# Editing a minibinder against an RloB-like protein

The target is a bacterial RloB-like protein.

Target sequence: MMNKKTKPSIQIWCEGKTEEDYFNSLFKYLNYDNVKIDVKNLKNNNSYKNILYGIEKALYIDKLIIVMDLDRAKHDTNELKNLEKLIKHIKKSQDKYLFLTLDDFEDWLRFHFVDNSKNNKTNFYRNLGYSDNKNFKSSTNDLYSQILNKGVCIENAEKYFCNIAVFCNKQCEIDKIR

Starting binder sequence: GEKNSYMIKVEVDEDVDEDELKKEAKKIAKKVIKEKGIKDKDGAVILPFLNDNYFLAIYQKGKLHVIKA

A model of the two together, with the target as the first chain:
């Protein structure tokens, strides 16, 4: 009979270095001391199939946050089917979240700027003081602090999905369809 | 190539059921594909928002798959 209160375990699964640096920096800034937070860069194991397999094997995680783009679903029929399965699974869960970027993780990062009307990739890099994408990606250490120092606020993506959000910075320019 | 990704918000009658919302989301996504000249080989992701209902429409190899997220 012991003091059995263990900290909730939160894992964040993401696809690359930019995401990993962002989330590590964000959670360092937030400094939560009542949870255990692990950020995992999936690297080459970032297919929806591998995510589904990883969910099946993910024991002892109280909250799972998956951050991925939709690119595989555009070009791979099997991955589209796996994405459908993934969405169904997470939609029914109480402990899993799926955050999808429409193009890439810069879609998420651009939500940190108030004025999205000028929020293309070139403007994003310049707002952070980088000349191009290559210089940006080589310098993403402490990325959240760099963004925060620009004095911008974050607008959330469409959060009306319980456990699923899709981040999109492209304004639709098709005539308002009626 | 060019990333074919679009978001469209549309207001619809509030008493439309989910199956009808999905059909409407599919119509909207097809219209985006036509208006933007999106080719079958390029694929697309289209995000229709019908009132507060989110749909994910994925265009792949000439076929459109609509998922209520």
């Amino acid at each position: 009979m012991m003091n059995k209160k263990t900290k909730p375990s939160i894992q964040i699964w993401c696809e690359g270095k930019t995401e990993e640096d962002y989330f590590n920096s964000l959670f360092k800034y937030l400094n939560y001391d009542n949870v255990k937070i692990d950020v995992k860069n999936l690297k080459n194991n970032n297919s929806y199939k591998n995510i589904l397999y990883g969910i099946e094997k993910a024991l002892y995680i109280d909250k799972l946050i998956i951050v991925m783009d939709l690119d595989r679903a555009k070009h791979d029929t099997n991955e589209l089917k796996n994405l459908e399965k993934l969405i169904k699974h997470i939609k029914k869960s109480q402990d899993k979240y799926l955050f999808l970027t429409l193009d890439d993780f810069e879609d998420w990062l651009r939500f940190h700027f108030v004025d999205n009307s000028k929020n293309n990739k070139t403007n994003f890099y310049r707002n952070l003081g980088y000349s191009d994408n290559k210089n940006f990606k080589s310098s993403t250490n402490d990325l959240y602090s760099q963004i925060l120092n620009k004095g911008v606020c974050i607008e959330n993506a469409e959060k009306y999905f319980c456990n699923i959000a899709v981040f999109c910075n492209k304004q639709c320019e098709i005539d308002k369809i009626r | 190539g060019e990333k074919n990704s679009y978001m469209i918000k549309v207001e619809v009658d509030e008493d439309v059921d989910e199956d009808e919302l999905k059909k409407e989301a599919k119509k909207i996504a097809k219209k985006v594909i036509k208006e933007k000249g999106i080719k079958d080989k390029d694929g697309a992701v289209i995000l229709p928002f019908l009132n507060d209902n989110y749909f994910l429409a994925i265009y792949q190899k000439g076929k459109l798959h609509v998922i209520k997220a």

All structures and binding effects here come from computation, not from measurement.

## M7Y, G43A and I46Y

Binder Met7, in the first strand, rests against target Cys168. In the second strand, Gly43 grazes target Lys74 and Ile46 has no lasting contact. What happens when all three grow?

Prediction: A gain, and this variant becomes the parent sequence. Tyr7 touches target Cys168 and Cys172 and forms a backbone hydrogen bond with Glu173. Tyr46 reaches target Leu102 and Val166, while Ala43 still only grazes Lys74. The binder shifts, bringing its Asp42 to target Lys74 and His75 and taking its Val45 away from Lys74 and Leu102. Covering hydrophobic surface with aromatic rings plausibly helps, though no edit can be credited alone.

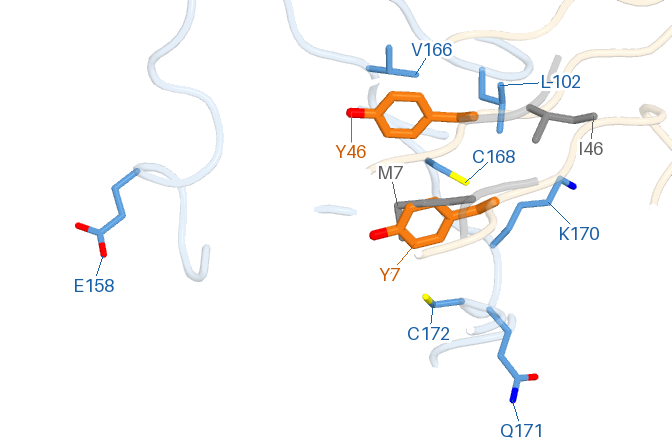
M7Y and I46Y near target Leu102, Val166, Cys168 and Cys172, with old side chains gray, new ones orange and target residues blue. In every panel, a dashed line is a polar contact in that particular model; only those that persist from model to model count as bonds in the text.

## K9Y, Q60E and A69L

Binder Lys9, in the first strand, touches target Cys172 and pairs its backbone with Glu173 and Asp175. Gln60, in the third strand, hydrogen bonds to the backbone of target Ala73, Lys74 and Thr77 and to the Thr77 side chain. Ala69, at the binder's end, skims target Ile87, Lys91 and Ile164. How do tyrosine, glutamate and leucine fare in their places?

Prediction: A large loss, with no reliable placement of the binder. Q60E is a reasonable suspect, since glutamate cannot donate hydrogen bonds to backbone carbonyls as glutamine can, but the other edits may contribute.

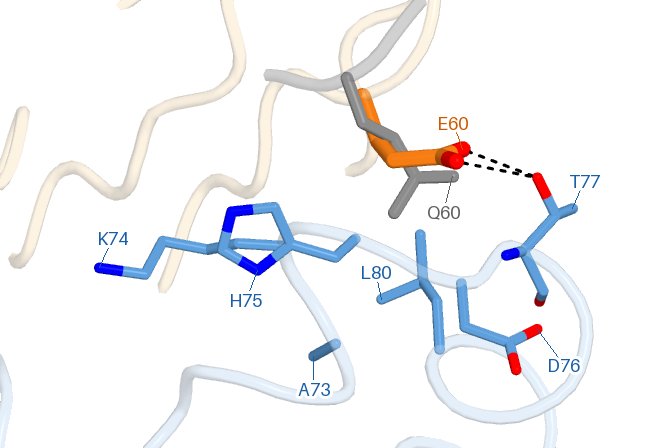
Q60E beside the target stretch from Ala73 to Thr77 and Leu80.

## I28K, L56I and Q60H

Binder Ile28, in the helix, lightly brushes target Asp175. Leu56, in the third strand, sits against target Leu70, and Gln60 bonds to the stretch from Ala73 to Thr77. What follows from a new charge, a change in branching and a ring?

Prediction: The calculation strongly disfavors this variant and cannot settle on a complex. Histidine may be unable to put its hydrogen-bonding atoms where glutamine does. The other edits could also disturb the binder's own packing.

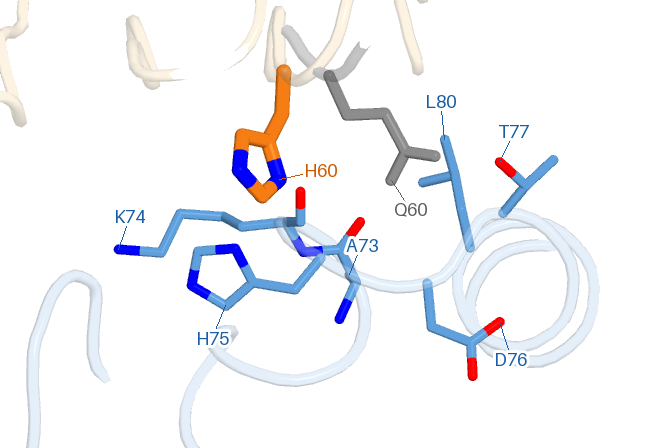
Q60H, with the variant laid onto the parent's pose, near target Ala73, Lys74 and Thr77.

## I58M and Q60R

Binder Ile58 contacts target Leu80 from the third strand, next to Gln60 and its bonds to Ala73, Lys74 and Thr77. Do longer side chains suit this pair?

Prediction: The variant is predicted to bind far worse, and its position is uncertain. Arginine can donate hydrogen bonds, but it is bulkier and brings positive charge toward target Lys74. Methionine also gives up the branching that favors a strand. Either could be responsible.

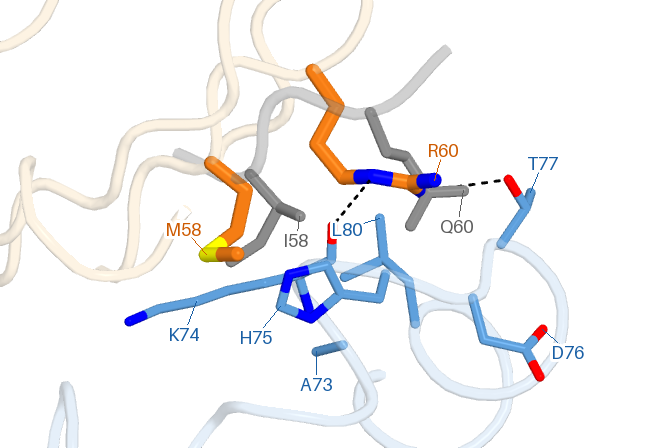
Q60R and I58M near target Ala73, Lys74, Thr77 and Leu80.

## S5R

Binder Ser5, in the first strand, touches target Leu102 and hydrogen bonds to Asp103. How does arginine compare beside that acidic residue?

Prediction: This single edit brings a large loss and leaves no dependable bound arrangement. A salt bridge looks possible on paper, but serine probably occupies a tight spot where its short hydroxyl fits and arginine does not.

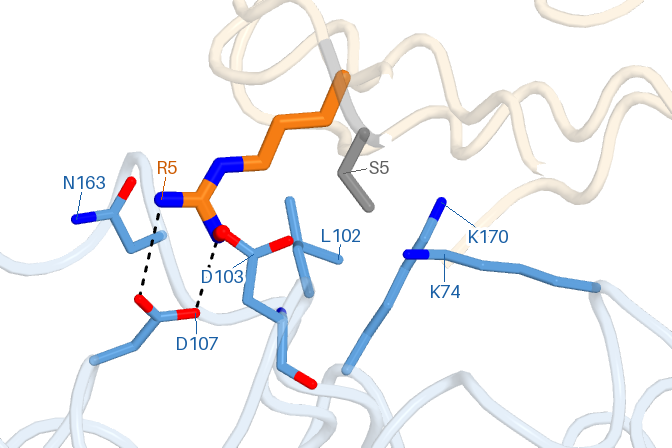
S5R near target Lys74, Leu102 and Asp103.

## Y46I and I58L

Binder Tyr46 covers target Leu102 and Val166, and Ile58 meets target Leu80. What if position 46 returns to isoleucine while position 58 takes leucine?

Prediction: The pair is heavily disfavored by the calculation, which yields no trustworthy complex. Isoleucine at 46 made no lasting contact in the starting design, so the reversal probably uncovers the hydrophobic patch. The altered shape at 58 may add to the cost.

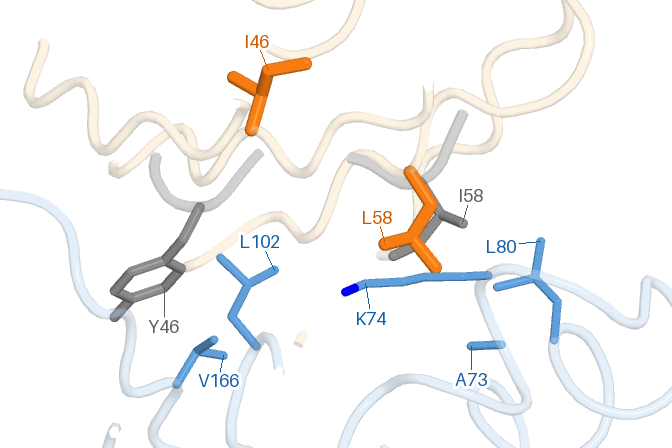
I58L and Y46I near target Leu80, Leu102 and Val166.

## F49Y

Binder Phe49, in the second strand, has no persistent contact with the target. Does an added hydroxyl matter?

Prediction: Essentially no change, so the parent sequence stays. Tyr49 finds no steady partner either, which likely explains the indifference. The binder does move: its Lys3 and Ser5 meet target Lys121 and its Asn4 bonds to Lys74, while its Lys3 leaves Asp103 and its Gln60 loses the bond to the Lys74 backbone.

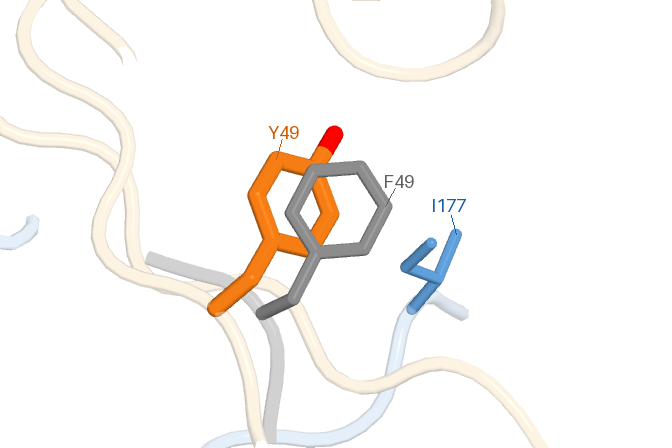
F49Y with target Ile177.

## H65T

Binder His65, in the fourth strand, lies against Leu80 on a target helix. What does the smaller, strand-friendly threonine do here?

Prediction: Modelled binding is far worse, with no convincing placement on the target. The edit stands alone, so this position matters. Threonine may be too short to cover Leu80 as the flat histidine ring does.

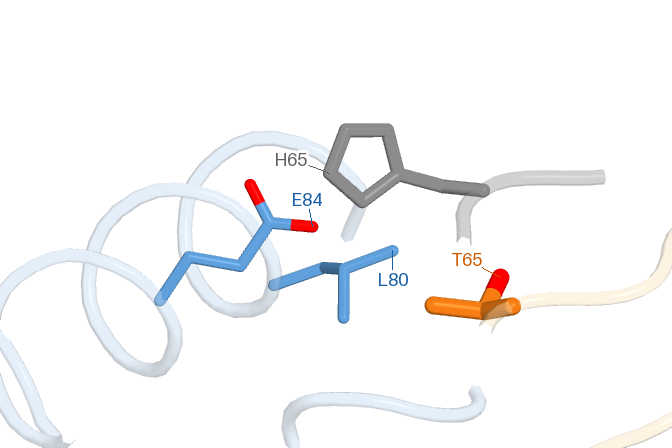
H65T near target Leu80 and Glu84.

## K3N and V10H

Binder Lys3, in the opening loop, touches target Asp103 and forms a salt bridge with Asp104. Val10, in the first strand, contacts target Ile177. What is the effect of asparagine and histidine at these sites?

Prediction: About even, and neither edit is kept. Asn3 only skims target Asp103, and His10 has no stable contact. As the binder shifts, its Glu2 bonds to target His75, its Asn4 bonds to Lys74 and its Tyr46 reaches Leu100, although Gln60 loses a backbone partner. The new contacts may offset the lost ones.

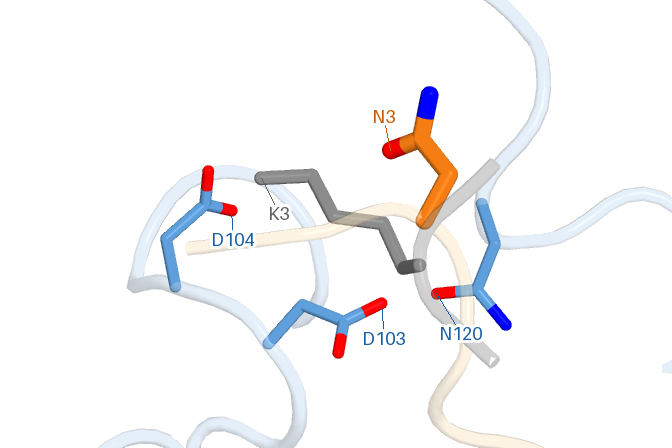
K3N near target Asp103 and Asp104.

## D42L, A44T and Q60K

Binder Asp42, in a loop, touches target Lys74 and hydrogen bonds to His75. Ala44, in the second strand, also meets Lys74, as does Gln60 with its network of hydrogen bonds. How does this site respond to leucine, threonine and lysine?

Prediction: A large loss, without a credible complex. Leucine cannot keep the side-chain bond to target His75, and the variant removes a negative charge and adds a positive one near Lys74. Every variant replacing Gln60 has fared badly, which suggests its amide matters, though each carries other edits too.

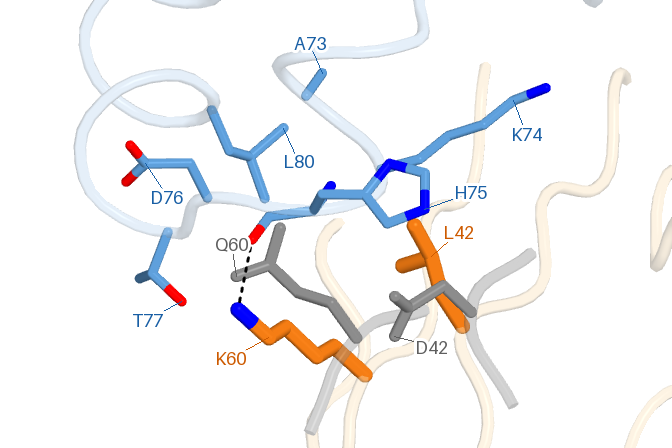
Q60K and D42L near target Lys74, His75 and Thr77.

## A69L

The binder's terminal Ala69 makes only glancing contact with target Ile87, Lys91 and Ile164. What does leucine do on its own?

Prediction: The calculation favors it, and the variant becomes the parent sequence. Leu69 nestles against target Ile87 and Ile164, apparently filling hydrophobic space that alanine hardly reaches. Binder Ile67 also gains contact with Ile87, while Lys3 and Gln60 add bonds to the backbone of target Asp103 and Asp76, respectively. The earlier loss involving A69L therefore probably came from its companion edits.

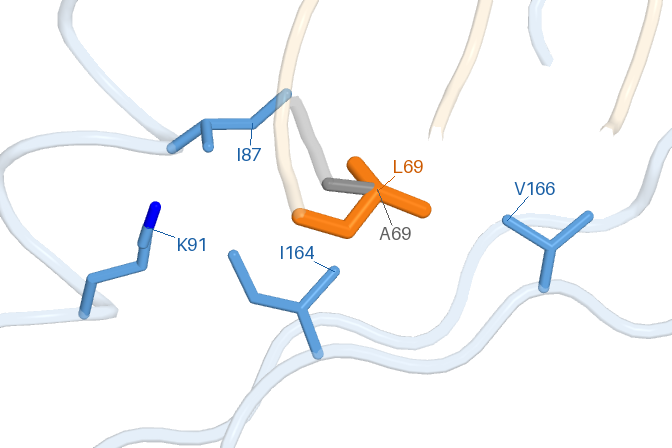
A69L near target Ile87, Lys91 and Ile164.

## K9Y, I67L and K68M

Binder Lys9 pairs its backbone with target Glu173 and Asp175. In the fourth strand, Ile67 touches target Glu84 and Ile87, while Lys68 bonds through its backbone to target Lys91 despite their like charges. How do tyrosine, leucine and methionine compare?

Prediction: This variant is predicted to bind worse and is set aside. Leu67 keeps the same partners, and Met68 keeps the backbone bond without the repulsion. Tyr9, however, loses the backbone pairing and just brushes target Lys176, and binder Ser5 loses a bond to the Leu102 backbone. Those missing bonds may outweigh any relief of charge. The complex still forms in the model, pointing further toward Q60E as the cause of the earlier collapse with K9Y.

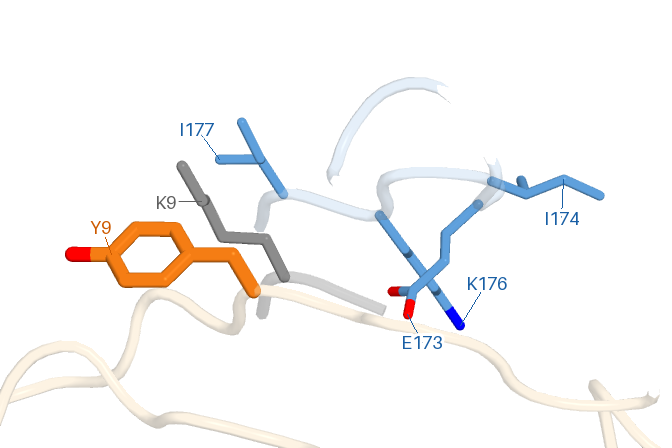
K9Y near target Glu173, Ile174, Lys176 and Ile177.

## Y7P and D42N

Binder Tyr7 touches target Cys168 and Cys172 and makes a backbone bond with Glu173. Asp42 contacts target Lys74 and bonds to His75. What comes of a proline in the strand and a neutral amide in the loop?

Prediction: A gain, and both edits enter the parent sequence. Pro7 fits against target Leu102 and Cys168, giving up the Glu173 bond. Asn42 keeps the His75 bond and adds one to the Lys74 backbone, which binder Gln60 releases; binder Lys3 also loses its bond to the Asp103 backbone. Proline's compact ring may suit the hydrophobic patch, and asparagine can donate a hydrogen bond where aspartate cannot. Their separate contributions are unknown.

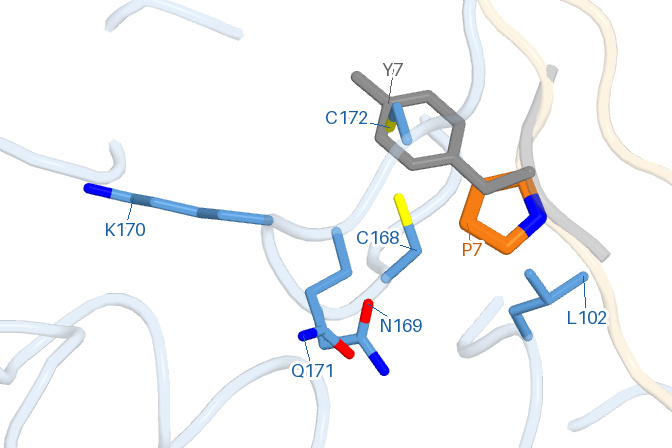
Y7P near target Leu102, Cys168 and Cys172.

## K3I and S5G

Binder Lys3 touches target Asp103 and forms a salt bridge with Asp104. Ser5 hydrogen bonds to target Lys74, Asp103 and the backbone of Leu102. What happens with isoleucine and glycine instead?

Prediction: Predicted binding falls sharply, and the edits are dropped. The binder shifts, Ile3 has no lasting partner, Gly5 scarcely meets target Leu102, and binder Pro7 loses Leu102 too. Since an earlier variant tolerated replacing Lys3, the missing serine hydroxyl is the likelier cause, though it is not isolated.

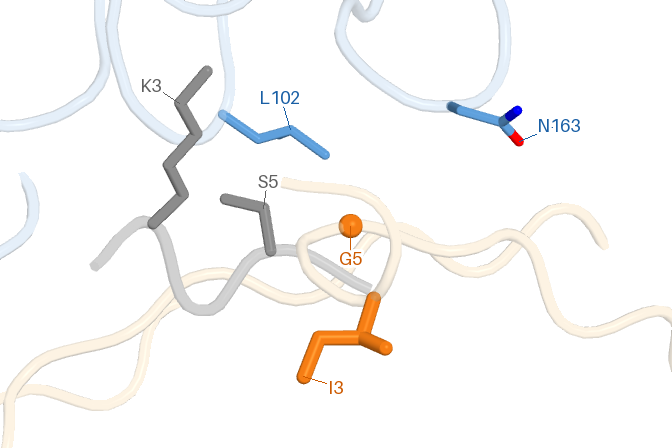
S5G and K3I, with the old binder laid onto the new pose, near target Leu102 and Asn163.

## I28V

In the parent sequence, helix residue Ile28 has no steady contact with the target. Does trimming it to valine make a difference?

Prediction: No appreciable change, so Ile28 stays. Val28 likewise makes no steady contact, although the binder shifts and its Ser5 settles against target Asp103. A conservative edit away from the interface probably has little to act on.

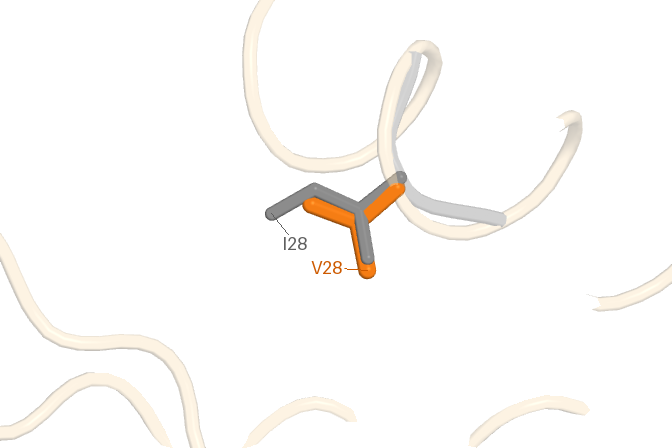
I28V, with the old binder laid onto the new pose and no target residue close enough to draw.

## The final design

The best design is the Y7P and D42N variant, which differs from the start by M7P, D42N, G43A, I46Y and A69L. It is predicted to bind far better than the starting design, with a confidently modelled interface.

Final binder sequence: GEKNSYPIKVEVDEDVDEDELKKEAKKIAKKVIKEKGIKDKNAAVYLPFLNDNYFLAIYQKGKLHVIKL

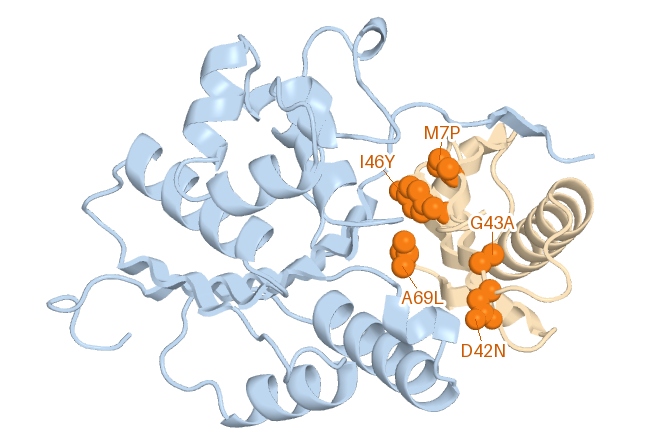
The whole final complex, with the target pale blue, the binder pale orange and side chains that differ from the start as orange spheres.

## What this target wants from a binder

The predictions favor hydrophobic cover along the target's surface. Binder Tyr46 and Pro7 cover the patch formed by target Leu102, Val166 and Cys168. Binder Leu56 meets target Leu70, Ile58 and His65 meet Leu80, and Ile67 and Leu69 meet Ile87. Single edits support a ring over threonine at 65 and leucine over alanine at 69.

They also favor well-fitted, neutral hydrogen-bonding side chains: serine at binder position 5 for target Lys74, Leu102 and Asp103, asparagine at 42 for Lys74 and His75, and glutamine at 60 for Ala73 and Thr77. The case for the two amides rests on variants with several edits.

The calculations argue against arginine at binder position 5 and, less directly, against glycine there, tyrosine at 9, a return to isoleucine at 46, or a charge or ring at 60. Conservative edits at 28 and 49 offer no predicted benefit.